# Editing an antibody Fv against Helicobacter acylphosphatase

The target is acylphosphatase from Helicobacter: MKKRCEFLIFGKVQGVGFRRFVKYRVDKLNEESKVLSGNVCNLSDGSVRVIAQGEEEALEKLCKILEIGPIKSEVERIQSREIDIDESLNDFEILR

The starting Fv, with each chain numbered sequentially, is: VH: EVQLVQSGAEVKKPGSSVKVSCKASGGTFSSFDISWVRQAPGQGLEWMGGILIRYGITNYAQKFQGRVTITADESTSTAYMELSSLRSEDTAVYYCARYLGRRASGNLGSWGQGTLVTVSS VL: NFMLTQPHSVSESPGKTVTISCTRSSGSIEWGFIYWYQQRPGSAPTTVIYRNDQRASGVPDRFSGSIDSSSNSASLTISGLKTEDEADYYCQSVNHIRIELVFGGGTKLTVL

Co-folded model of the target and the binder:
């Protein structure tokens, strides 16, 4: 069953290559078949937001990737909530 | 080094509420992520909920949703856990604990000394 | 939500090796990191292993953690057992979707 989730990543997470890291790792997960769609952006409060839609296994793999983060990051907390499915979602993109 | 010091033991009657405090020293309190974990006599650890203080974001374990309220007071560097509608099975040691900033959520590093709450008729 | 199941107790002699298991009931053990805590009587827990297999500061290298995806479990292994290792041990993981910390039931280690 597909779900759509909003993840908020708190810590030392902006200015450290976080958005590119997430895009790269999601593209790796999507190599064989598209398992995740959504986007990643910086928020004004210093957090990173990831919107992701997919099956539970793909979302759980993404969460583990987010906990790790790029080498220069320090992830302190990930907050998540389930949001309404968007059936038009096709790709995973970096938003400004 | 961050230290967490909790309020003293309490004896409560069924149906009442208890509010346990957790005072932090060292570090920057507003940046803390504080969890509450309880342990009934002879039993294991049970996560109740937590607060990410900078953003005022709280999360509660489903079992305690509706009975637990977690707050923080930055002026006193103190976090609080209030548990309402107490029952005898709520008799436990209640711990506060801080997430370490070690690039992963779920790592509970600094722990308070624990607060025994006894619920008896 | 998932559960983490541990044996209720284990015992072994000084100098020997013990392994404490932590089995995830639903979903994959690989979906989250596993943390291990030691709790001595009358004391608050302390971290032994974080992120599956990393030792916390000051923890001797005779403590190790591992993951076995085929049995959907994690293990804490303590070699060269000492009487000071007698304690309760808890595994813990996180449900990122529900935002809940999940502890195992705990294992009492007795060193005879």
């Amino acid at each position: 069953m597909k779900k759509r989730c909003e993840f908020l990543i708190f810590g030392k997470v902006q200015g450290v290559g976080f958005r590119r890291f997430v895009k790269y790792r999601v593209d790796k997960l999507n190599e064989e078949s598209k398992v995740l769609s959504g986007n990643v952006c910086n928020l004004s409060d210093g957090s990173v937001r990831v919107i992701a839609q997919g099956e539970e296994e793909a979302l759980e793999k993404l969460c583990k990737i987010l906990e790790i983060g790029p080498i220069k990051s320090e992830v302190e907390r990930i907050q998540s909530r389930e949001i309404d499915i968007d059936e038009s979602l096709n790709d995973f993109e970096i938003l400004r | 080094e961050v230290q967490l010091v909790q309020s003293g033991a309490e004896v409560k009657k069924p149906g009442s509420s208890v509010k346990v405090s957790c005072k932090a020293s060292g570090g920057t309190f507003s940046s803390f992520d504080i969890s509450w974990v309880r342990q009934a006599p002879g039993q294991g650890l049970e996560w109740m909920g937590g607060i990410l203080i900078r953003y005022g974001i709280t999360n509660y374990a489903q079992k305690f949703q509706g009975r637990v309220t977690i707050t923080a007071d930055e002026s006193t560097s103190t976090a609080y856990m209030e548990l309402s509608s107490l029952r005898s099975e709520d008799t436990a040691v209640y711990y506060c604990a801080r997430y370490l900033g070690r690039r992963a959520s779920g790592n509970l590093g600094s722990w308070g000394q624990g607060t025994l709450v006894t619920v008896s008729s | 939500n998932f559960m983490l199941t541990q044996p209720h107790s284990v015992s072994e002699s000084p100098g020997k090796t013990v392994t404490i298991s932590c089995t995830r009931s639903s979903g994959s053990i690989e979906w989250g990191f596993i943390y291990w805590y030691q709790q001595r009587p009358g004391s608050a827990p302390t971290t032994v292993i974080y992120r599956n297999d990393q030792r916390a500061s000051g923890v001797p290298d005779r403590f190790s953690g591992s993951i076995d995806s085929s049995s959907n479990s994690a293990s804490l292994t303590i070699s060269g057992l000492k009487t000071e290792d007698e304690a309760d041990y808890y595994c813990q993981s996180v449900n990122h979707i529900r935002i809940e910390l999940v502890f195992g039931g705990g294992t009492k280690l007795t060193v005879l």

All structures and outcomes here come from a structural model and are plausible predictions, untested by experiment.

## 1. VL Gly32 to Asp

The starting design serves as the current lead, and its VL Gly32, in CDR-L1, only grazes target Lys64. Compared with that lead, Gly32 to Asp produces much looser predicted binding.

The candidate has no reliable bound arrangement and is dropped. Possibly there is little room for a side chain, or the new charge is repelled by nearby target Glu60.

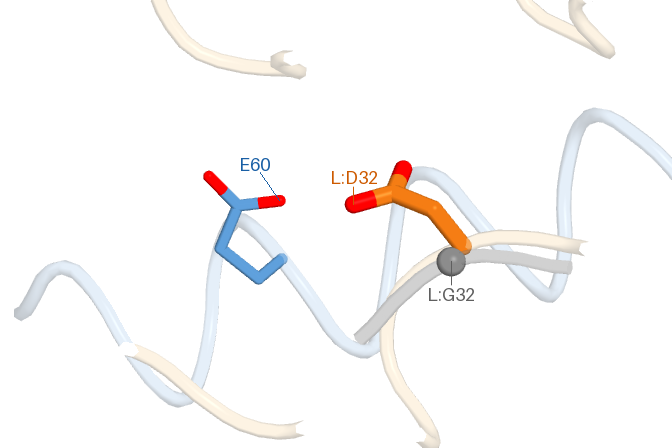
VL Gly32 to Asp is overlaid on the earlier pose near target Glu60, with the old residue gray, the new one orange and the target blue. Here and below, any dashes link polar atoms that lie close in one sampled model; a bond that most other predictions lack is treated as absent in the text.

## 2. VL Ile97 to Gln

In CDR-L3, VL Ile97 rests against target Phe7, while its backbone hydrogen-bonds to target Ser80. I'd call Ile97 to Gln a heavy loser for predicted binding.

No trustworthy pose emerges, so Ile stays. A polar amide is probably a poor substitute for hydrocarbon beside an aromatic ring.

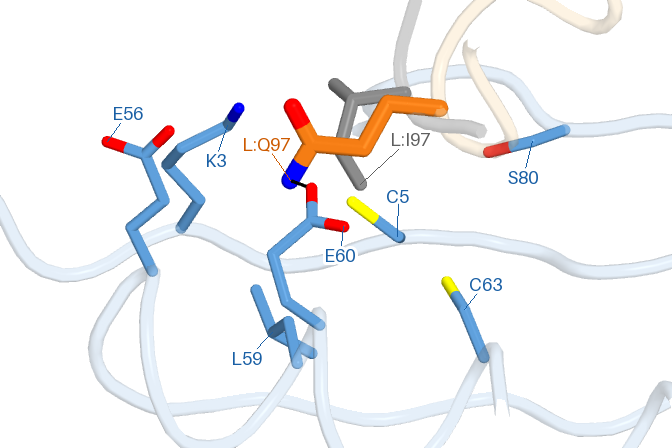
VL Gln97 replaces Ile among target Lys3, Cys5, Glu56, Leu59, Glu60, Cys63 and Ser80.

## 3. VH Ile51 to Phe

VH Ile51, in CDR-H2, makes only glancing contact with target Arg77. If Phe is introduced, the predicted verdict for binding is impairment.

The candidate cannot be placed with confidence, and contacts do not explain the loss. The larger ring may disturb the loop's own packing. The current lead stands.

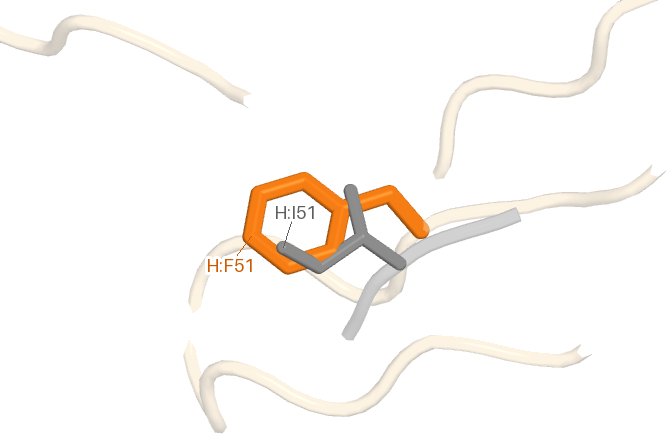
VH Ile51 to Phe is shown with no target residue close enough to draw.

## 4. VH Leu52 to Val

Next door, VH Leu52 lies against target Phe10 and Arg77. Relative to the current lead, Leu52 to Val gives far weaker modelled binding.

Again the pose is uncertain. Valine is shorter and branches nearer the backbone, so it may fail to reach the surface that leucine covers. Leu is retained.

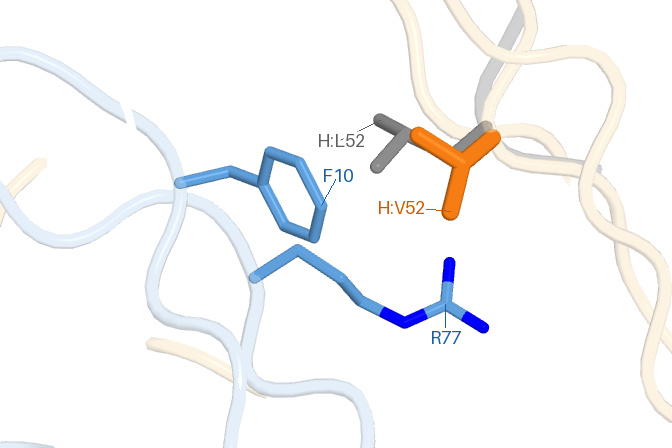
VH Leu52 to Val is overlaid on the earlier pose beside target Phe10 and Arg77.

## 5. VL Ile99 to Asn

VL Ile99, in CDR-L3, leans on Gln79 and Ser80 in a target strand. I'd call Ile99 to Asn a big winner for predicted binding.

Asn keeps contact with target Ser80 and hydrogen-bonds to its backbone, probably satisfying a polar group that Ile cannot. Elsewhere, VL Arg24 gains a salt bridge to target Glu60, VL His96 meets target Ile78, and VL Ile97 reaches target Leu59. Hydrogen bonds from VH Asn59 to target Arg77 and from the VL His96 backbone to target Ser80 disappear, as does VL Trp31's contact with target Glu56. This candidate becomes the current lead.

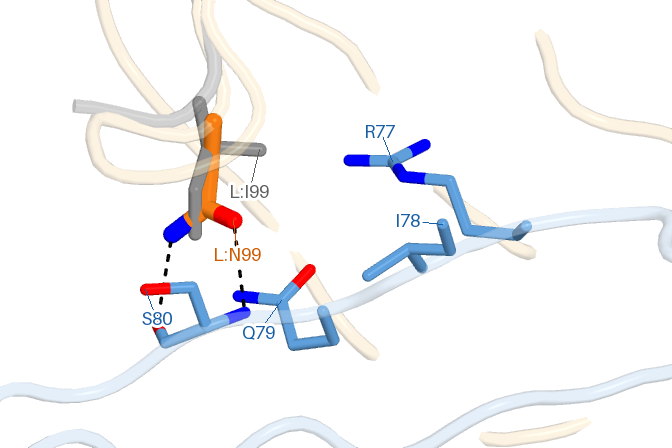
VL Ile99 to Asn is shown along target Arg77, Ile78, Gln79 and Ser80.

## 6. VH Arg103 to Gly

VH Arg103, in CDR-H3, bonds to the target backbone in the starting design but has no stable partner in the current lead. With Gly introduced, the computed verdict is essentially no change in binding.

Gly merely brushes target Glu74 and Val75, and VL His96 loses its packing against target Glu67. The arginine apparently contributes little here, though the edit is not kept.

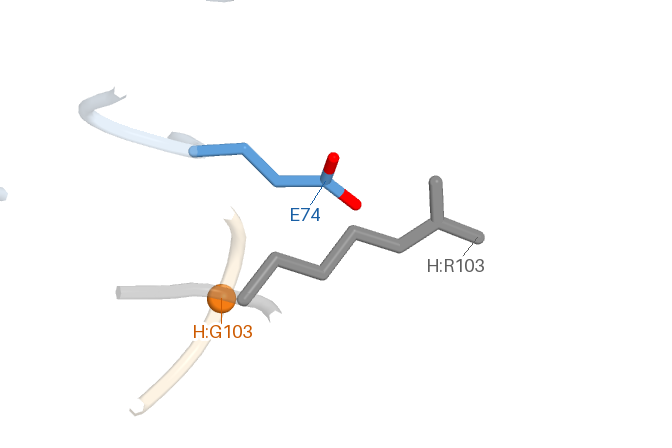
VH Arg103 to Gly appears near target Glu74.

## 7. VL Glu30 to Asp

VL Glu30, in CDR-L1, uses its backbone to hydrogen-bond with target Lys64. Against the current lead, Glu30 to Asp yields roughly equivalent predicted binding.

The bond survives, likely because it does not depend on side-chain length. Among other shifts, the salt bridge from VL Arg24 to target Glu60 disappears without evident net cost. Glu stays.

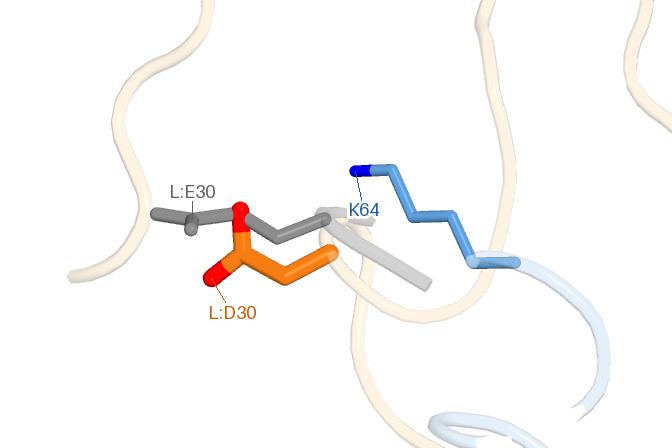
VL Glu30 to Asp is drawn with target Lys64.

## 8. VL Ile97 to Tyr

VL Ile97 now nestles against target Phe7, Leu59 and Glu60, with its backbone bonded to target Ser80. I'd judge Ile97 to Tyr a loser for modelled binding.

Tyr trades those contacts for target Cys5, and the neighboring VL His96 and Asn99 lose some packing. Taken with the Gln result, this suggests a site suited to a compact, nonpolar side chain. The edit is discarded.

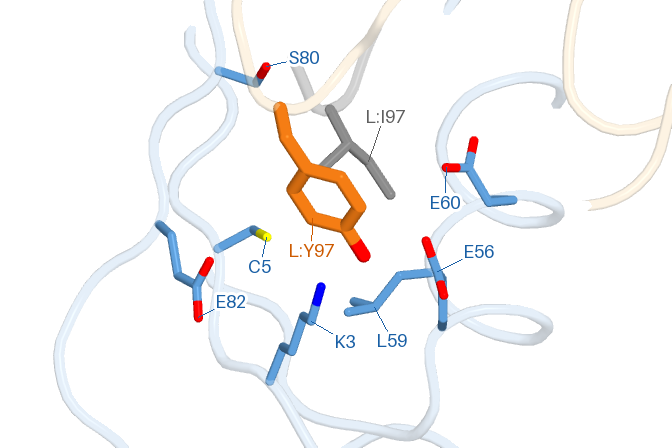
VL Tyr97 replaces Ile among target Lys3, Cys5, Glu56, Leu59, Glu60, Ser80 and Glu82.

## 9. VH Arg103 to His

VH Arg103 still has no lasting hold on the target. If His takes its place, the expected verdict is no real change in binding.

His finds no stable partner either, which supports the idea that this side chain matters little in the current lead. Arg remains.

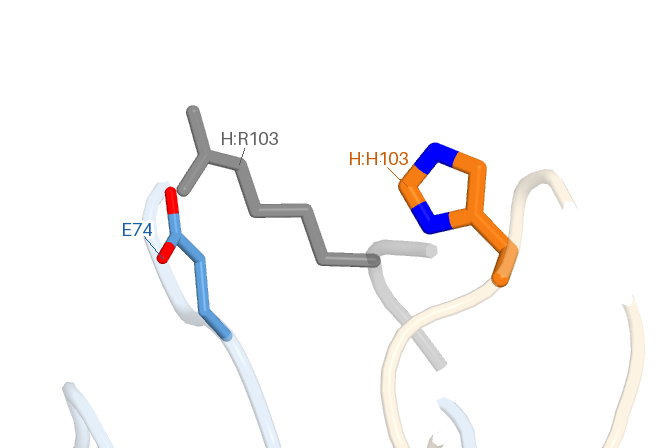
VH Arg103 to His appears near target Glu74.

## 10. VL Asn99 to Asp

VL Asn99 touches target Ser80 and hydrogen-bonds to its backbone. Compared with the current lead, Asn99 to Asp produces far looser predicted binding.

Asp only skims target Arg77 through Ser80. Other contacts rearrange, with VH Asn59 switching its hydrogen bond from target Gln79 to Arg77. Asp has nearly the shape of Asn but carries a charge and lacks the amide NH2, so the likely problem is that it cannot donate to a backbone carbonyl. Asn is kept.

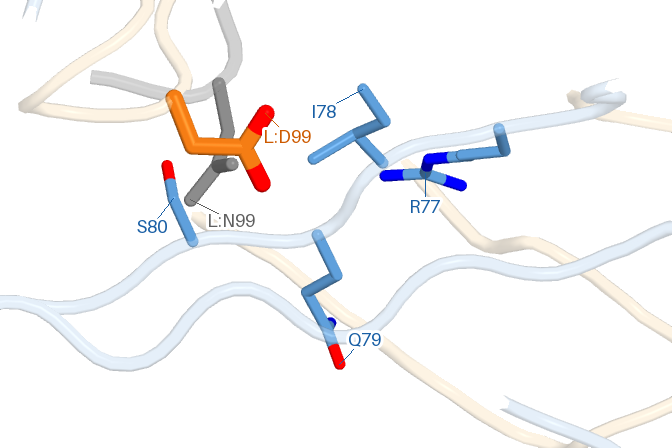
VL Asn99 to Asp is shown along target Arg77, Ile78, Gln79 and Ser80.

## 11. VL His96 to Arg

VL His96, in CDR-L3, fits against target Cys63, Glu67 and Ile78 and hydrogen-bonds to that glutamate. I'd call His96 to Arg a loser for computed binding.

Arg keeps the target Cys63 contact and gains a salt bridge to target Glu67 and a backbone bond to target Ser80. However, the close packing against target Glu67 and Ile78 is gone. The ring's fit seems to be worth more than the added charge pair, and His stays.

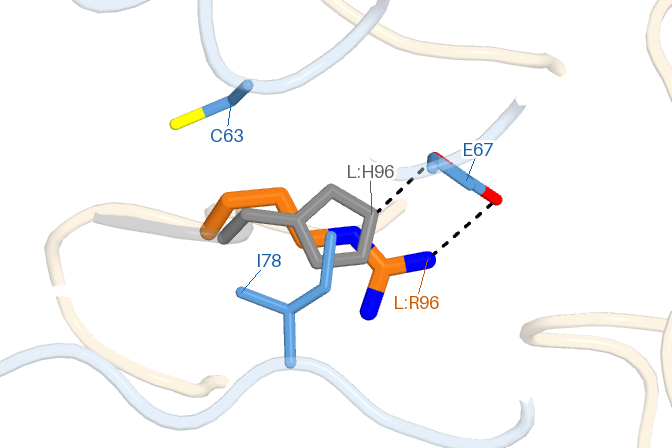
VL His96 to Arg is drawn with target Cys63, Glu67 and Ile78.

## 12. VH Leu100 to Gly

VH Leu100, in CDR-H3, makes no consistent contact with the target. If Gly is introduced, the predicted verdict for binding is improvement.

Gly itself scarcely reaches target Glu76, but the adjacent VH Tyr99 now settles against target Arg77. VL Trp31 also regains target Glu56, while VL Arg24 loses its salt bridge. The benefit is probably indirect, with less bulk or a more flexible backbone letting the loop seat better. This candidate, which also carries VL Asn99, becomes the current lead.

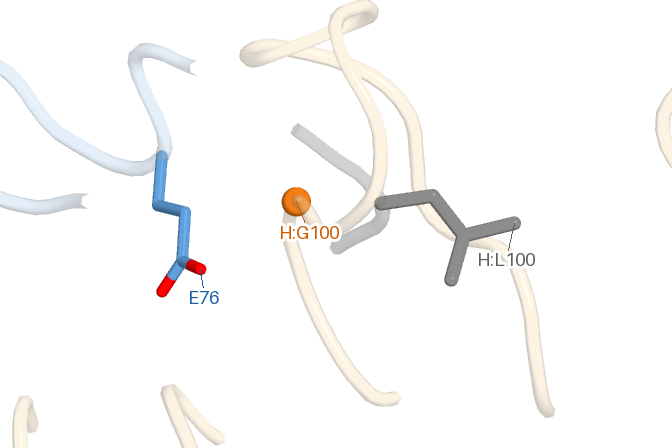
VH Leu100 to Gly appears beside target Glu76.

## 13. VH Asp33 to Glu

VH Asp33, in CDR-H1, sits against target Arg77 in a salt bridge. Set beside the current lead, Asp33 to Glu gives comparable predicted binding.

Glu preserves both packing and charge pairing, suggesting that either acid can serve. VH Tyr55 loses touch with target Asp45, and VL Trp31 with target Glu56, at little apparent cost. Asp remains.

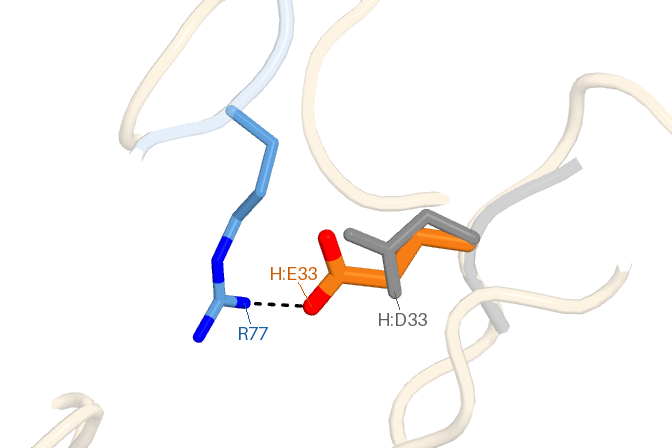
VH Asp33 to Glu is drawn with target Arg77.

## 14. VL Trp31 to Phe

VL Trp31, in CDR-L1, lies across Glu56, Glu57 and Glu60 on a target helix. I'd call Trp31 to Phe neutral for modelled binding.

Phe covers target Glu57, Glu60 and Lys61, and the VL Arg24 salt bridge returns. Either ring can presumably rest on the hydrocarbon stems of these charged residues. The current lead keeps Trp.

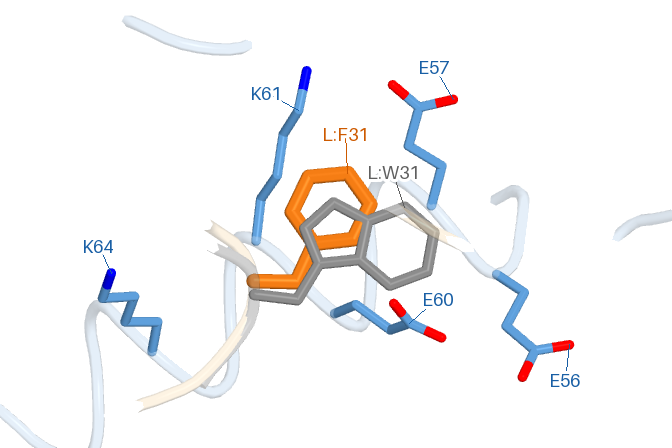
VL Trp31 to Phe is shown with target Glu56, Glu57, Glu60, Lys61 and Lys64.

## 15. VH Asn59 to Gln

VH Asn59, in CDR-H2, hydrogen-bonds to target Gln79. With Gln introduced, the computed verdict for binding is about the same.

The longer amide makes the same bond, perhaps because its partner is flexible enough to adjust. The edit is not carried forward.

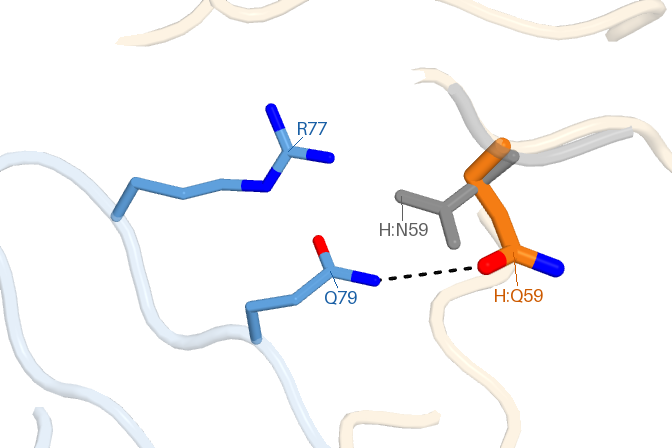
VH Asn59 to Gln appears near target Arg77 and Gln79.

## 16. VL Asn99 to Thr

VL Asn99 still holds the backbone of target Ser80. Relative to the current lead, Asn99 to Thr produces much weaker predicted binding.

Thr makes only faint contact with target Gln79 and Ser80. Its hydroxyl can donate a hydrogen bond, but on this short, branched side chain it probably cannot reach where the amide does. Asn stays.

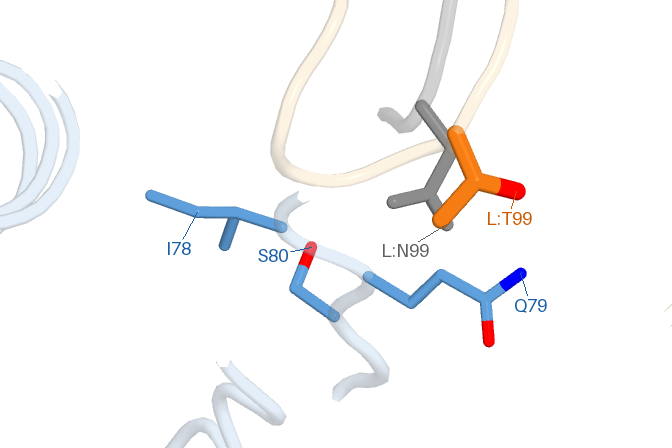
VL Asn99 to Thr is drawn with target Ile78, Gln79 and Ser80.

## 17. VL Asn99 to Leu

Here VL Asn99, the partner of target Ser80, gives way to a nonpolar residue of similar shape. I'd call Asn99 to Leu a major loser for predicted binding.

Leu rests against target Gln79 and Ser80, as the original Ile does, without the hydrogen bond. New contacts elsewhere, including VH Ser105 with target Val75, do not compensate. Filling the space appears insufficient, and the candidate is dropped.

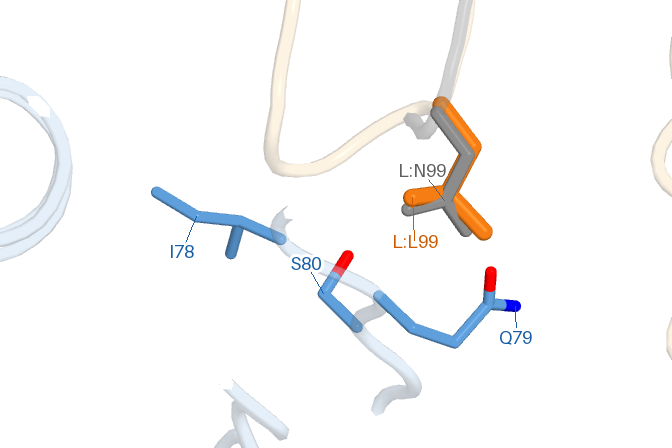
VL Asn99 to Leu is shown beside target Ile78, Gln79 and Ser80.

## 18. VL Asn99 to Asp, with VH Gly100 present

VL Asn99, bonded to the target Ser80 backbone, is again replaced by Asp, now alongside the edited CDR-H3. The predicted verdict for binding is severe impairment.

Asp hardly engages target Ile78, Gln79 and Ser80, and VH Asn59 again loses its bond to target Gln79. Seeing this in both backgrounds strengthens the inference that the position needs a well-placed donor. The current lead stands.

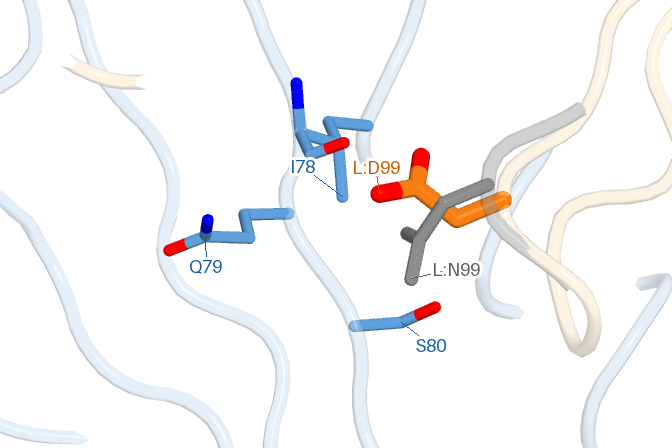
VL Asn99 to Asp appears with target Ile78, Gln79 and Ser80.

## What this target wants from a binder

The best design carries VL Ile99 to Asn and VH Leu100 to Gly. Its interface is confidently modelled, and it is predicted to bind far better than the start.

Its sequence is: VH: EVQLVQSGAEVKKPGSSVKVSCKASGGTFSSFDISWVRQAPGQGLEWMGGILIRYGITNYAQKFQGRVTITADESTSTAYMELSSLRSEDTAVYYCARYGGRRASGNLGSWGQGTLVTVSS VL: NFMLTQPHSVSESPGKTVTISCTRSSGSIEWGFIYWYQQRPGSAPTTVIYRNDQRASGVPDRFSGSIDSSSNSASLTISGLKTEDEADYYCQSVNHIRNELVFGGGTKLTVL

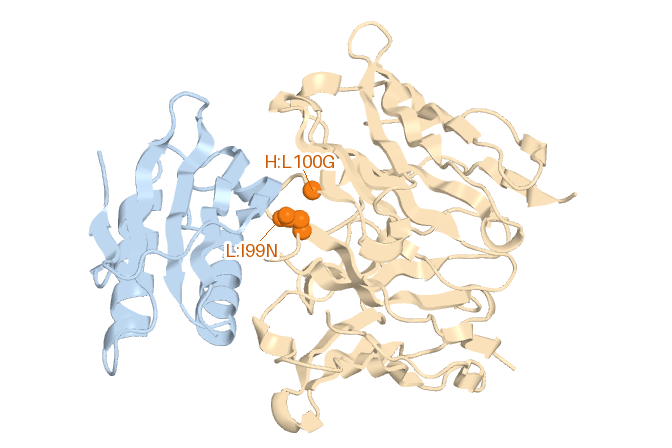
The whole final complex shows the target in pale blue and the binder in pale orange, with orange spheres marking VL Asn99 and VH Gly100.

The predictions favor a closely fitted CDR-L3. VL position 99 wants Asn, whose amide reaches the target Ser80 backbone, over Ile, Leu, Thr or Asp. VL position 97 prefers compact, hydrophobic Ile beside target Phe7 and Leu59 to Gln or Tyr. VL position 96 prefers the His ring to Arg.

On VH, they favor Leu52 against target Phe10, and Gly over Leu at position 100, apparently helping VH Tyr99 meet target Arg77. Other contacts accept like-for-like edits: either acid at VH 33 for target Arg77, either amide at VH 59 for target Gln79, and Trp or Phe at VL 31 along the helix. VL 30 and VH 103 also tolerate the edits tried.

The predictions argue against Asp at VL 32, Phe at VH 51 and Val at VH 52, although the reasons remain uncertain without reliable poses.